Nanobody substitutions against toluene-4-monooxygenase system protein D

The target is toluene-4-monooxygenase system protein D: MTAAQTPATDQEKLVGPVVRGFDPSIVDAVIEAAYADNPDADIVIDDHAGYVRIHAPRFLRITRASLETAAGQEFPLHSLEPALVGFAGRIRYLGDDELHFYLDREE

The starting nanobody, numbered sequentially along its chain: EVQLVESGGGVVQPGGSLRLSCAASGFTRPPLAMYWYRQAAGIERELIASIIYPAPPAYVDSVKGRFTISRDNSENTMYLQMNSLRAEDTGLYYCARALRFSVDRPFISPSEVDYWGQGTLVTVSS

Predicted starting complex, target first:
Amino acid sequence: MTAAQTPATDQEKLVGPVVRGFDPSIVDAVIEAAYADNPDADIVIDDHAGYVRIHAPRFLRITRASLETAAGQEFPLHSLEPALVGFAGRIRYLGDDELHFYLDREE
Amino acid sequence: EVQLVESGGGVVQPGGSLRLSCAASGFTRPPLAMYWYRQAAGIERELIASIIYPAPPAYVDSVKGRFTISRDNSENTMYLQMNSLRAEDTGLYYCARALRFSVDRPFISPSEVDYWGQGTLVTVSS
Repeated sequence: MTAAQTPATDQEKLVGPVVRGFDPSIVDAVIEAAYADNPDADIVIDDHAGYVRIHAPRFLRITRASLETAAGQEFPLHSLEPALVGFAGRIRYLGDDELHFYLDREE
Repeated sequence: EVQLVESGGGVVQPGGSLRLSCAASGFTRPPLAMYWYRQAAGIERELIASIIYPAPPAYVDSVKGRFTISRDNSENTMYLQMNSLRAEDTGLYYCARALRFSVDRPFISPSEVDYWGQGTLVTVSS
């Protein structure tokens, strides 16, 4: 059940989405939601051609509420899925309200 | 194919104002983090301001309150409004872009910059 991603050190094991870069409104909304939902995390962004990595150490949550605030419109959480190229760590949906990226405890 | 082109430099008297522009081209999306650096003769380039989406702009102490960085994503252009200019502000002004960044590290070294412009000269003289 090992993830495809190679983790960094414990302190620097990054998790989070890799978002297609061709739609700047989606990229911007995910970035804003990441900062709003993770105020104590050291978020690191890699802004590459074609994709953006939006990662934090160990845990990152993205809420529908923050996505809708950032986008200024309805943003059902599953609308994000076509924009995800991938992710680091593991992913979990809590209904249609929150999306979590996290590490396995025993790894 | 990715280019940063500065403009707006010139000669002004102490206390005067200038507005620098940095036009970005060759990007499919507006850059998320951009920076202004300056270089006086015989000195290494120094960072003076950053604008990193979505955080408010950050400034080094020597320009805080006098300079304002802003951006217009519809024109892929970053600006530096420079007021209350002093002789020590004389130098080449460069815009810069980094691909990796964090709002918690608004000040980066020149080695972390991925793209540089060619610079625009600002001369403040009486």

All structures and binding effects here are computed, not measured.

1. Binder Leu32 in CDR1 rests against target Ile31 and Asp47, its backbone hydrogen-bonding to Asp47. Binder Tyr53 in CDR2 covers target Asp28, Ile31 and Glu32, hydrogen-bonding to Glu32. What do Leu32Pro and Tyr53Ile do together?

Prediction: Computed binding goes down sharply, and no reliable pose emerges. Proline may distort CDR1 and isoleucine may cover the target helix poorly, but their effects cannot be separated. The starting sequence remains the working design.

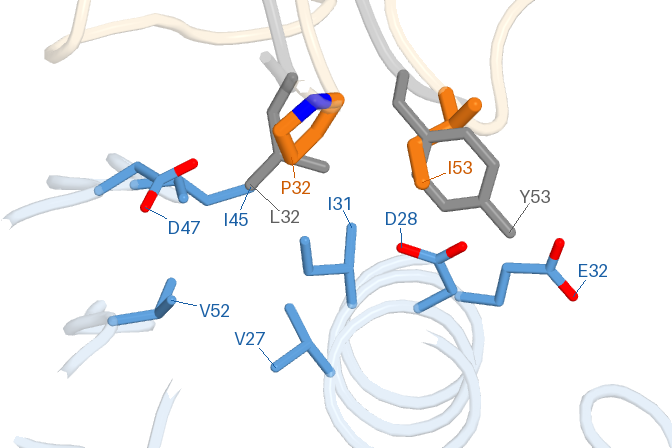
Leu32Pro and Tyr53Ile near target Ile31, Glu32 and Asp47, with old side chains gray, new ones orange and target residues blue. In every panel, a dashed line is a polar contact in that particular model; some don't hold up in repeat predictions, and the text doesn't count them.

2. Binder Arg100 in CDR3 lies against target Val44 and forms a salt bridge with Asp46. What if Arg100Ala accompanies Tyr53His at the target helix?

Prediction: The variant is strongly disfavored by the calculation. Histidine keeps tyrosine's contacts, whereas alanine hardly reaches the target, so the lost arginine packing and salt bridge are the likelier cause.

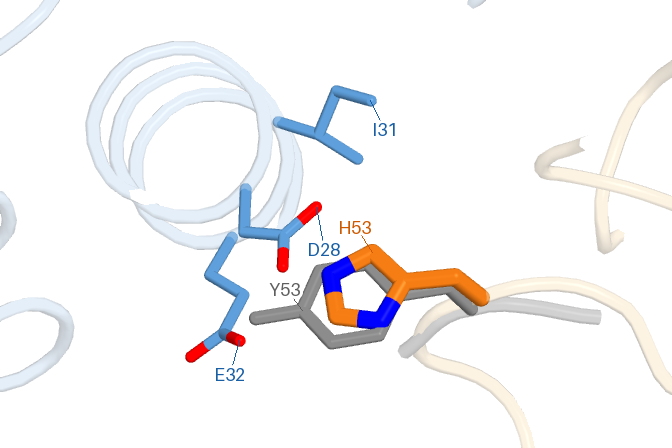
Tyr53His beside target Asp28, Ile31 and Glu32.

3. How does Arg100Asp fare alone, reversing the charge that faces target Asp46?

Prediction: It is predicted to weaken binding greatly, and the complex cannot be placed with confidence. Repulsion between two carboxylates probably replaces the salt bridge.

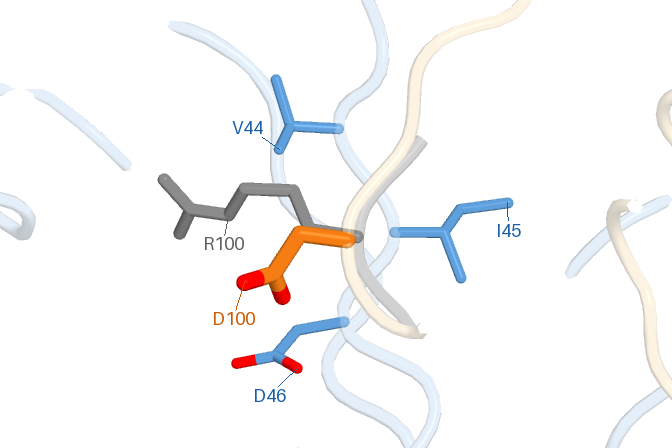
Arg100Asp with target Val44, Ile45 and Asp46.

4. Binder Ser102 in CDR3 hydrogen-bonds to the backbone of target Ile43. What follows from Ser102Arg?

Prediction: Computed binding goes up, and Ser102Arg enters the working design. The arginine lies along target Asp42 and Val44 and forms a salt bridge with Asp42. Its reach and positive charge seem to suit this acidic loop, although binder Pro54 loses contact with target Tyr35.

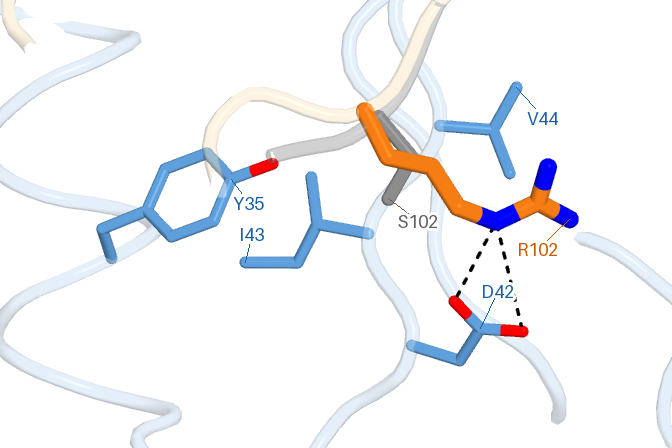
Ser102Arg among target Tyr35, Asp42, Ile43 and Val44.

5. Binder Ala33 in CDR1 only grazes target Asp47, while binder Val103 in CDR3 meets target Tyr35 through packing and a backbone hydrogen bond. What is the effect of Ala33Tyr with Val103Ile?

Prediction: The pair underperforms in silico. The tyrosine hydrogen-bonds to target Asp47, and the isoleucine adds contacts with target Ile43 and Ile45. However, binder Arg29 loses its hydrogen bonds to the target backbone, and binder Leu32 leaves target Ile31. The added bulk may displace CDR1.

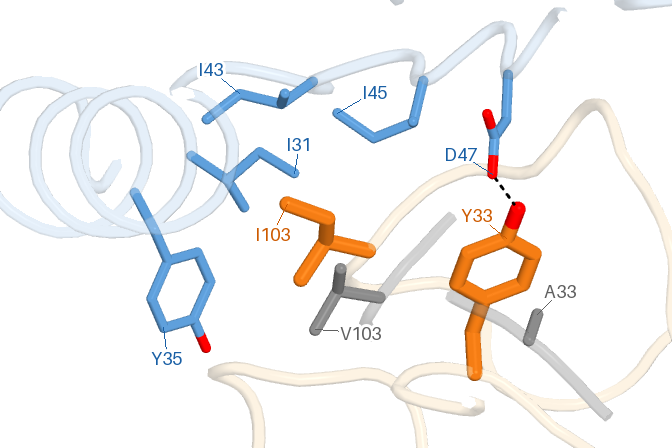
Ala33Tyr and Val103Ile near target Tyr35, Ile43, Ile45 and Asp47.

6. Binder Leu32 contacts target Ile31 and Asp47, and binder Pro54 in CDR2 leans on target Glu32. What happens with Leu32Asn and Pro54Ala?

Prediction: The calculation heavily disfavors them and finds no dependable pose. A polar amide may suit target Ile31 poorly, and alanine may loosen CDR2; either could be responsible.

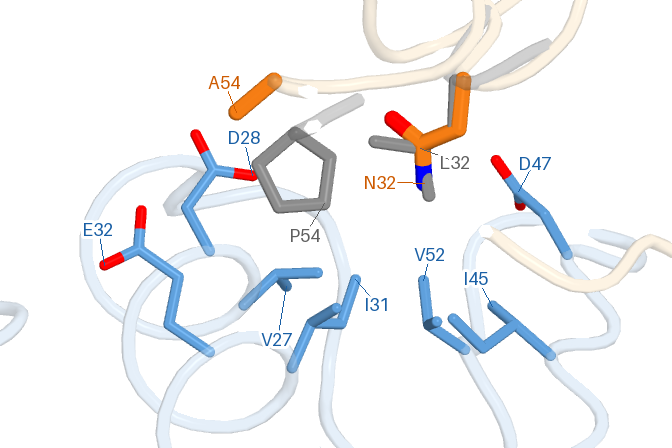
Leu32Asn and Pro54Ala with target Ile31, Glu32 and Asp47.

7. Binder Phe101 in CDR3 sits against target Ile45, and their backbones share a hydrogen bond. What does Phe101Pro do?

Prediction: Computed binding drops steeply, leaving no trustworthy arrangement of the complex. Proline lacks an amide hydrogen and restricts the backbone, so it probably disrupts pairing with the target strand.

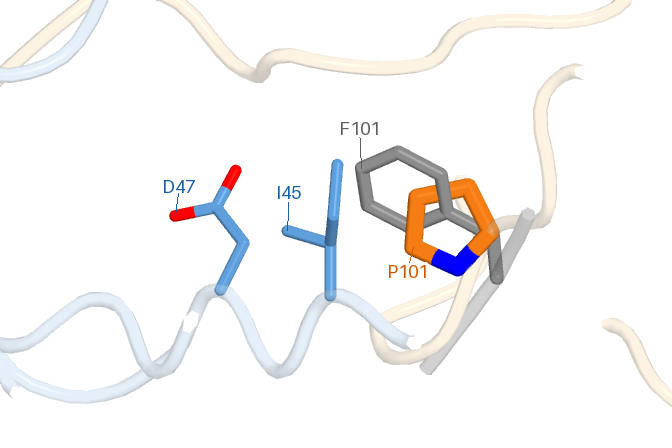
Phe101Pro beside target Ile45 and Asp47.

8. Binder Arg29 in CDR1 touches target Pro24, hydrogen-bonds to the backbones of Gly21 and His48, and forms a salt bridge with Asp47. What if Arg29Tyr is combined with Phe101Gly, opposite target Ile45?

Prediction: This variant underperforms badly in silico, and its pose is uncertain. Glycine removes the ring and may make the pairing segment too flexible, though the tyrosine could also contribute.

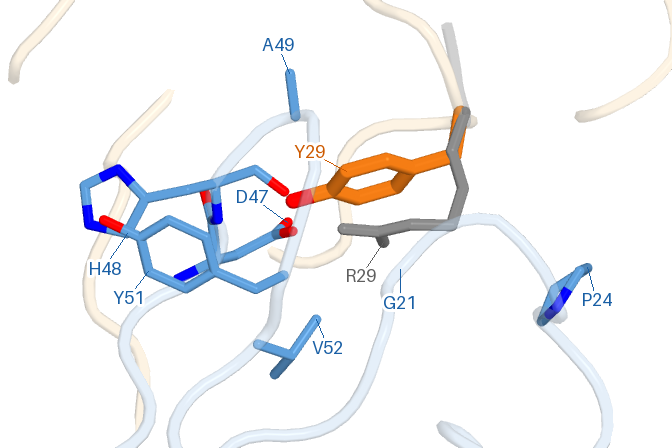
Arg29Tyr, overlaid on the earlier design's pose, near target Gly21, Pro24, Asp47 and His48.

9. Binder Arg105 in CDR3 has no lasting contact with the target. How does Arg105Asn fare alongside Phe101Leu, which replaces the ring on target Ile45?

Prediction: Together they are predicted to weaken binding substantially. Leucine keeps both the backbone bond and the packing, asparagine stays unengaged, and binder Arg100 loses its packing against target Asp46. These contacts hardly explain so large a drop; the missing ring or positive charge might matter.

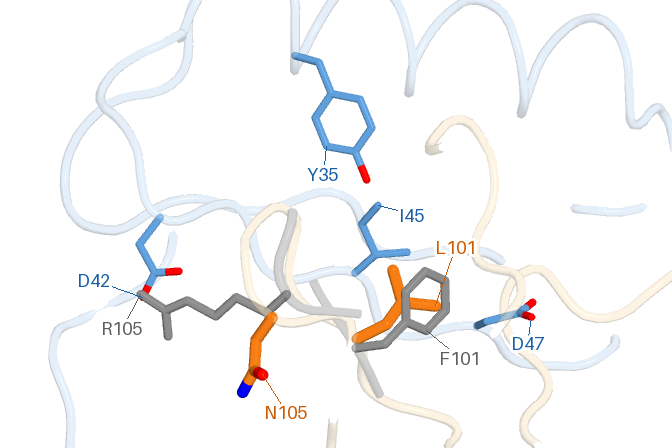
Phe101Leu and Arg105Asn with target Tyr35, Asp42, Ile45 and Asp47.

10. In the working design, binder Tyr53 touches target Asp28 and hydrogen-bonds to Glu32, while binder Phe101 still pairs with target Ile45. What comes of Tyr53Phe and Phe101Tyr?

Prediction: The variant outperforms in silico and becomes the working design. Binder Phe53 gives up the hydrogen bond but gains target Ile31, and binder Tyr101 keeps the existing contacts. Binder Pro54 now meets target Ile31 and Tyr35, and binder Val103 shifts its backbone bond from target Tyr35 to Ile43. Closer nonpolar packing may explain the gain, though neither substitution is tested alone.

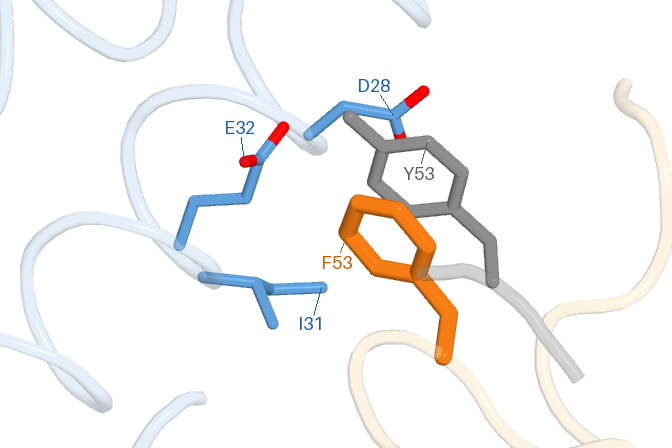
Tyr53Phe beside target Asp28, Ile31 and Glu32.

11. With binder Pro54 on target Ile31 and Tyr35, and binder Arg100 on target Val44 and Asp46, what do Pro54Asp and Arg100Gln do?

Prediction: Computed binding goes down markedly. The aspartate sits near the negative charge of target Glu32, and glutamine retains target Val44 but forms no salt bridge. Both substitutions make the binder more negative, which probably suits this acidic surface poorly.

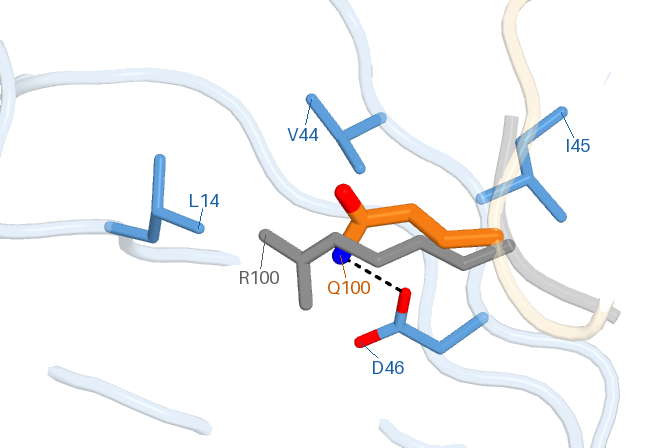
Arg100Gln near target Leu14, Val44, Ile45 and Asp46.

12. Binder Phe53 spans target Asp28, Ile31 and Glu32, and binder Tyr101 pairs with target Ile45. How do Phe53Ile and Tyr101Phe compare?

Prediction: They are disfavored by the calculation. Isoleucine only brushes target Asp28, while phenylalanine preserves the contacts at position 101. Binder Val103 also loses target Ile43 and Ile45. Reduced coverage of the helix is a plausible cause, but the lost hydroxyl cannot be excluded.

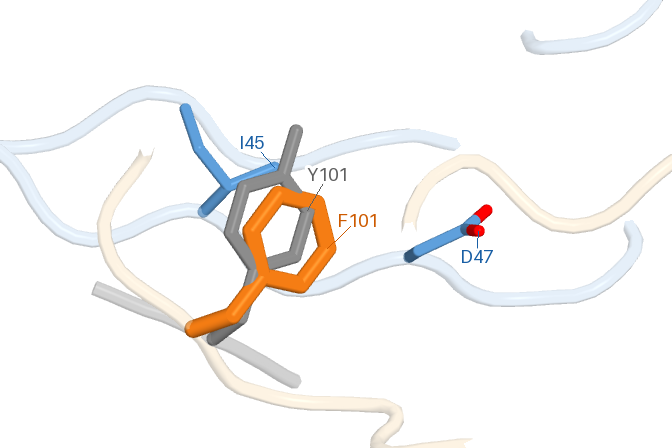
Tyr101Phe with target Ile45 and Asp47.

13. In CDR3, binder Leu99 pairs backbone to backbone with target Asp47, and binder Asp104 scarcely reaches target Tyr35 and Ala41. What results from Leu99Lys and Asp104Asn?

Prediction: The pair is predicted to strengthen binding, and both join the working design. Lysine keeps the backbone bond and adds packing against target Asp47 and His48; asparagine makes no persistent contact. The new packing may help, as may the more positive net charge to which both contribute.

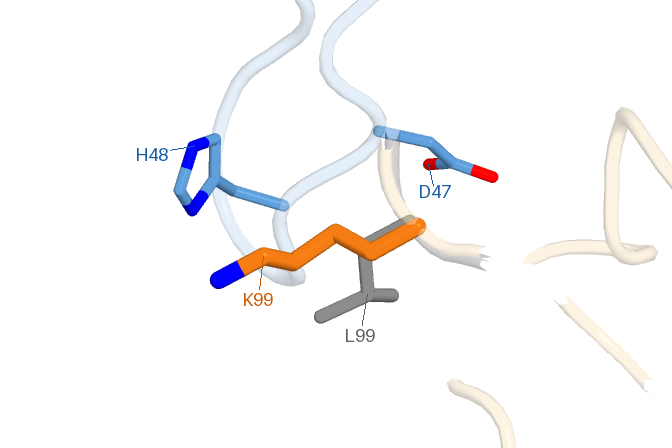
Leu99Lys beside target Asp47 and His48.

14. Binder Asn104 has no regular partner on the target. What does Asn104Ser change?

Prediction: Computed binding is essentially unchanged, so the working design keeps asparagine. Serine hydrogen-bonds to target Asp42, while binder Lys99 loses its packing against target Asp47. These changes may cancel, or both may be minor.

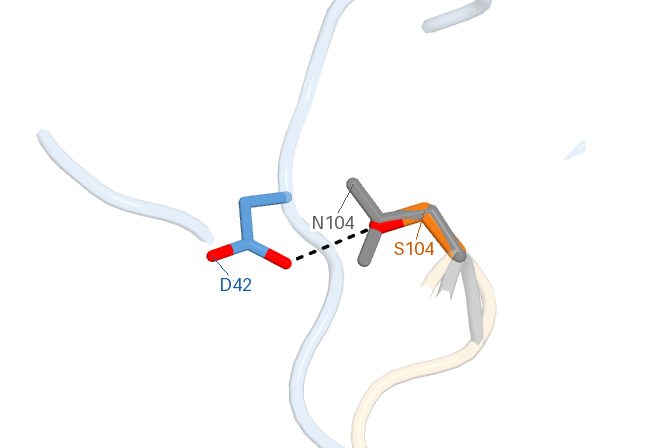
Asn104Ser near target Asp42.

15. Binder Arg29 contacts target Gly21, Pro24, Asp47 and His48. Binder Arg97 in CDR3 holds target Asp47 through a salt bridge and a hydrogen bond to its backbone. What happens with Arg29Ser and Arg97Val?

Prediction: The variant performs about equally in silico and is not carried forward. Serine merely skims target Asp47, valine has no stable contact, and binder Thr28 and Leu32 lose hydrogen bonds. The contacts do not explain this tolerance; perhaps the salt bridges barely repay the cost of shedding water.

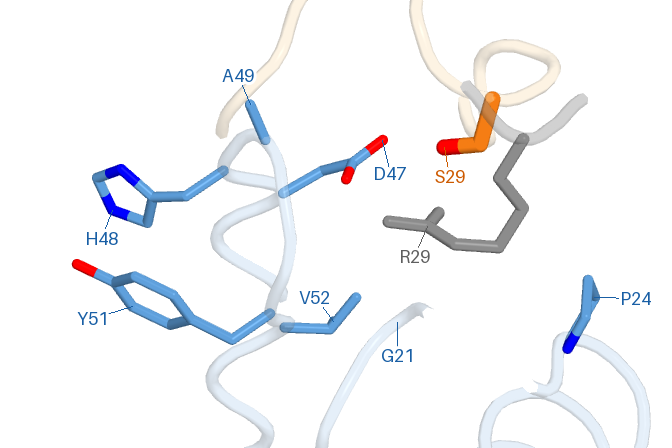
Arg29Ser among target Gly21, Pro24, Asp47 and His48.

16. Binder Phe53 lies across target Asp28, Ile31 and Glu32, and its CDR2 neighbor Pro56 just reaches target Tyr35. How do Phe53Trp and Pro56Leu fare?

Prediction: The calculation shows no clear preference, and the working design stays. Tryptophan covers the same residues and hydrogen-bonds to the backbone of target Asp28, while leucine finds no steady partner. The helix apparently accommodates a larger ring.

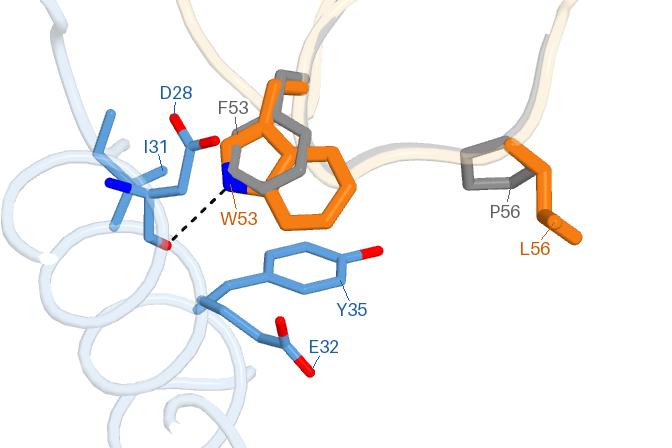
Phe53Trp and Pro56Leu with target Asp28, Ile31, Glu32 and Tyr35.

17. Binder Leu32 contacts target Ile31 and Asp47. Binder Arg102 rests on target Val44 and now forms salt bridges with both Glu12 and Asp42. What do Leu32Phe and Arg102His do?

Prediction: Computed binding stays about level, and neither is adopted. Phenylalanine adds target Val27 and Val52 but lacks the backbone bond to Asp47. Histidine keeps the packing and trades the salt bridges for a hydrogen bond to target Asp42. Extra nonpolar contact may offset the lost polar interactions.

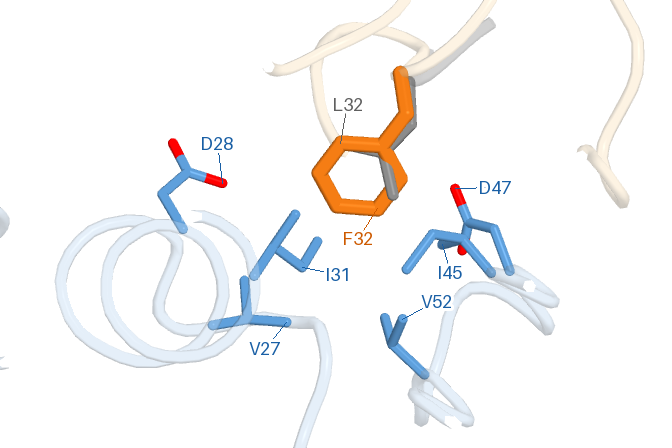
Leu32Phe among target Val27, Ile31, Asp47 and Val52.

The best design overall carries Tyr53Phe, Leu99Lys, Phe101Tyr, Ser102Arg and Asp104Asn. It has a confidently modelled interface and far outperforms the starting nanobody in silico: EVQLVESGGGVVQPGGSLRLSCAASGFTRPPLAMYWYRQAAGIERELIASIIFPAPPAYVDSVKGRFTISRDNSENTMYLQMNSLRAEDTGLYYCARAKRYRVNRPFISPSEVDYWGQGTLVTVSS

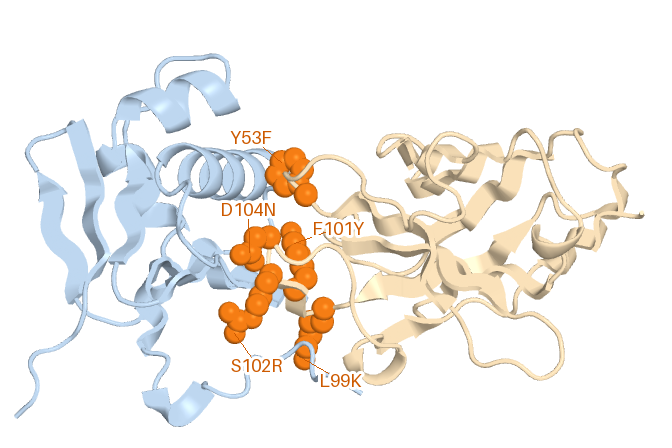
The final complex, with the target pale blue, the binder pale orange and side chains that differ from the start as orange spheres.

The predictions favor a binder whose CDR3 runs along the target strand, with the backbones of binder positions 99, 101 and 103 bonded to target Asp47, Ile45 and Ile43. Long, positive side chains suit this segment: arginine at 100 for target Asp46, arginine at 102 for target Glu12 and Asp42, and probably lysine at 99, with a neutral residue at 104. Position 101 appears to prefer an aromatic ring.

Against the target helix around Ile31, the predictions favor phenylalanine or tryptophan at binder position 53, proline at 54, and leucine or phenylalanine at 32, although these preferences rest on paired substitutions. Binder Arg29 and Arg97 appear replaceable together despite their contacts.

The calculations argue most directly against aspartate at binder position 100 and proline at 101. More tentatively, they discourage alanine or glutamine at 100, leucine or glycine at 101, isoleucine at 53, an acid at 54, proline or asparagine at 32, and added bulk at both 33 and 103.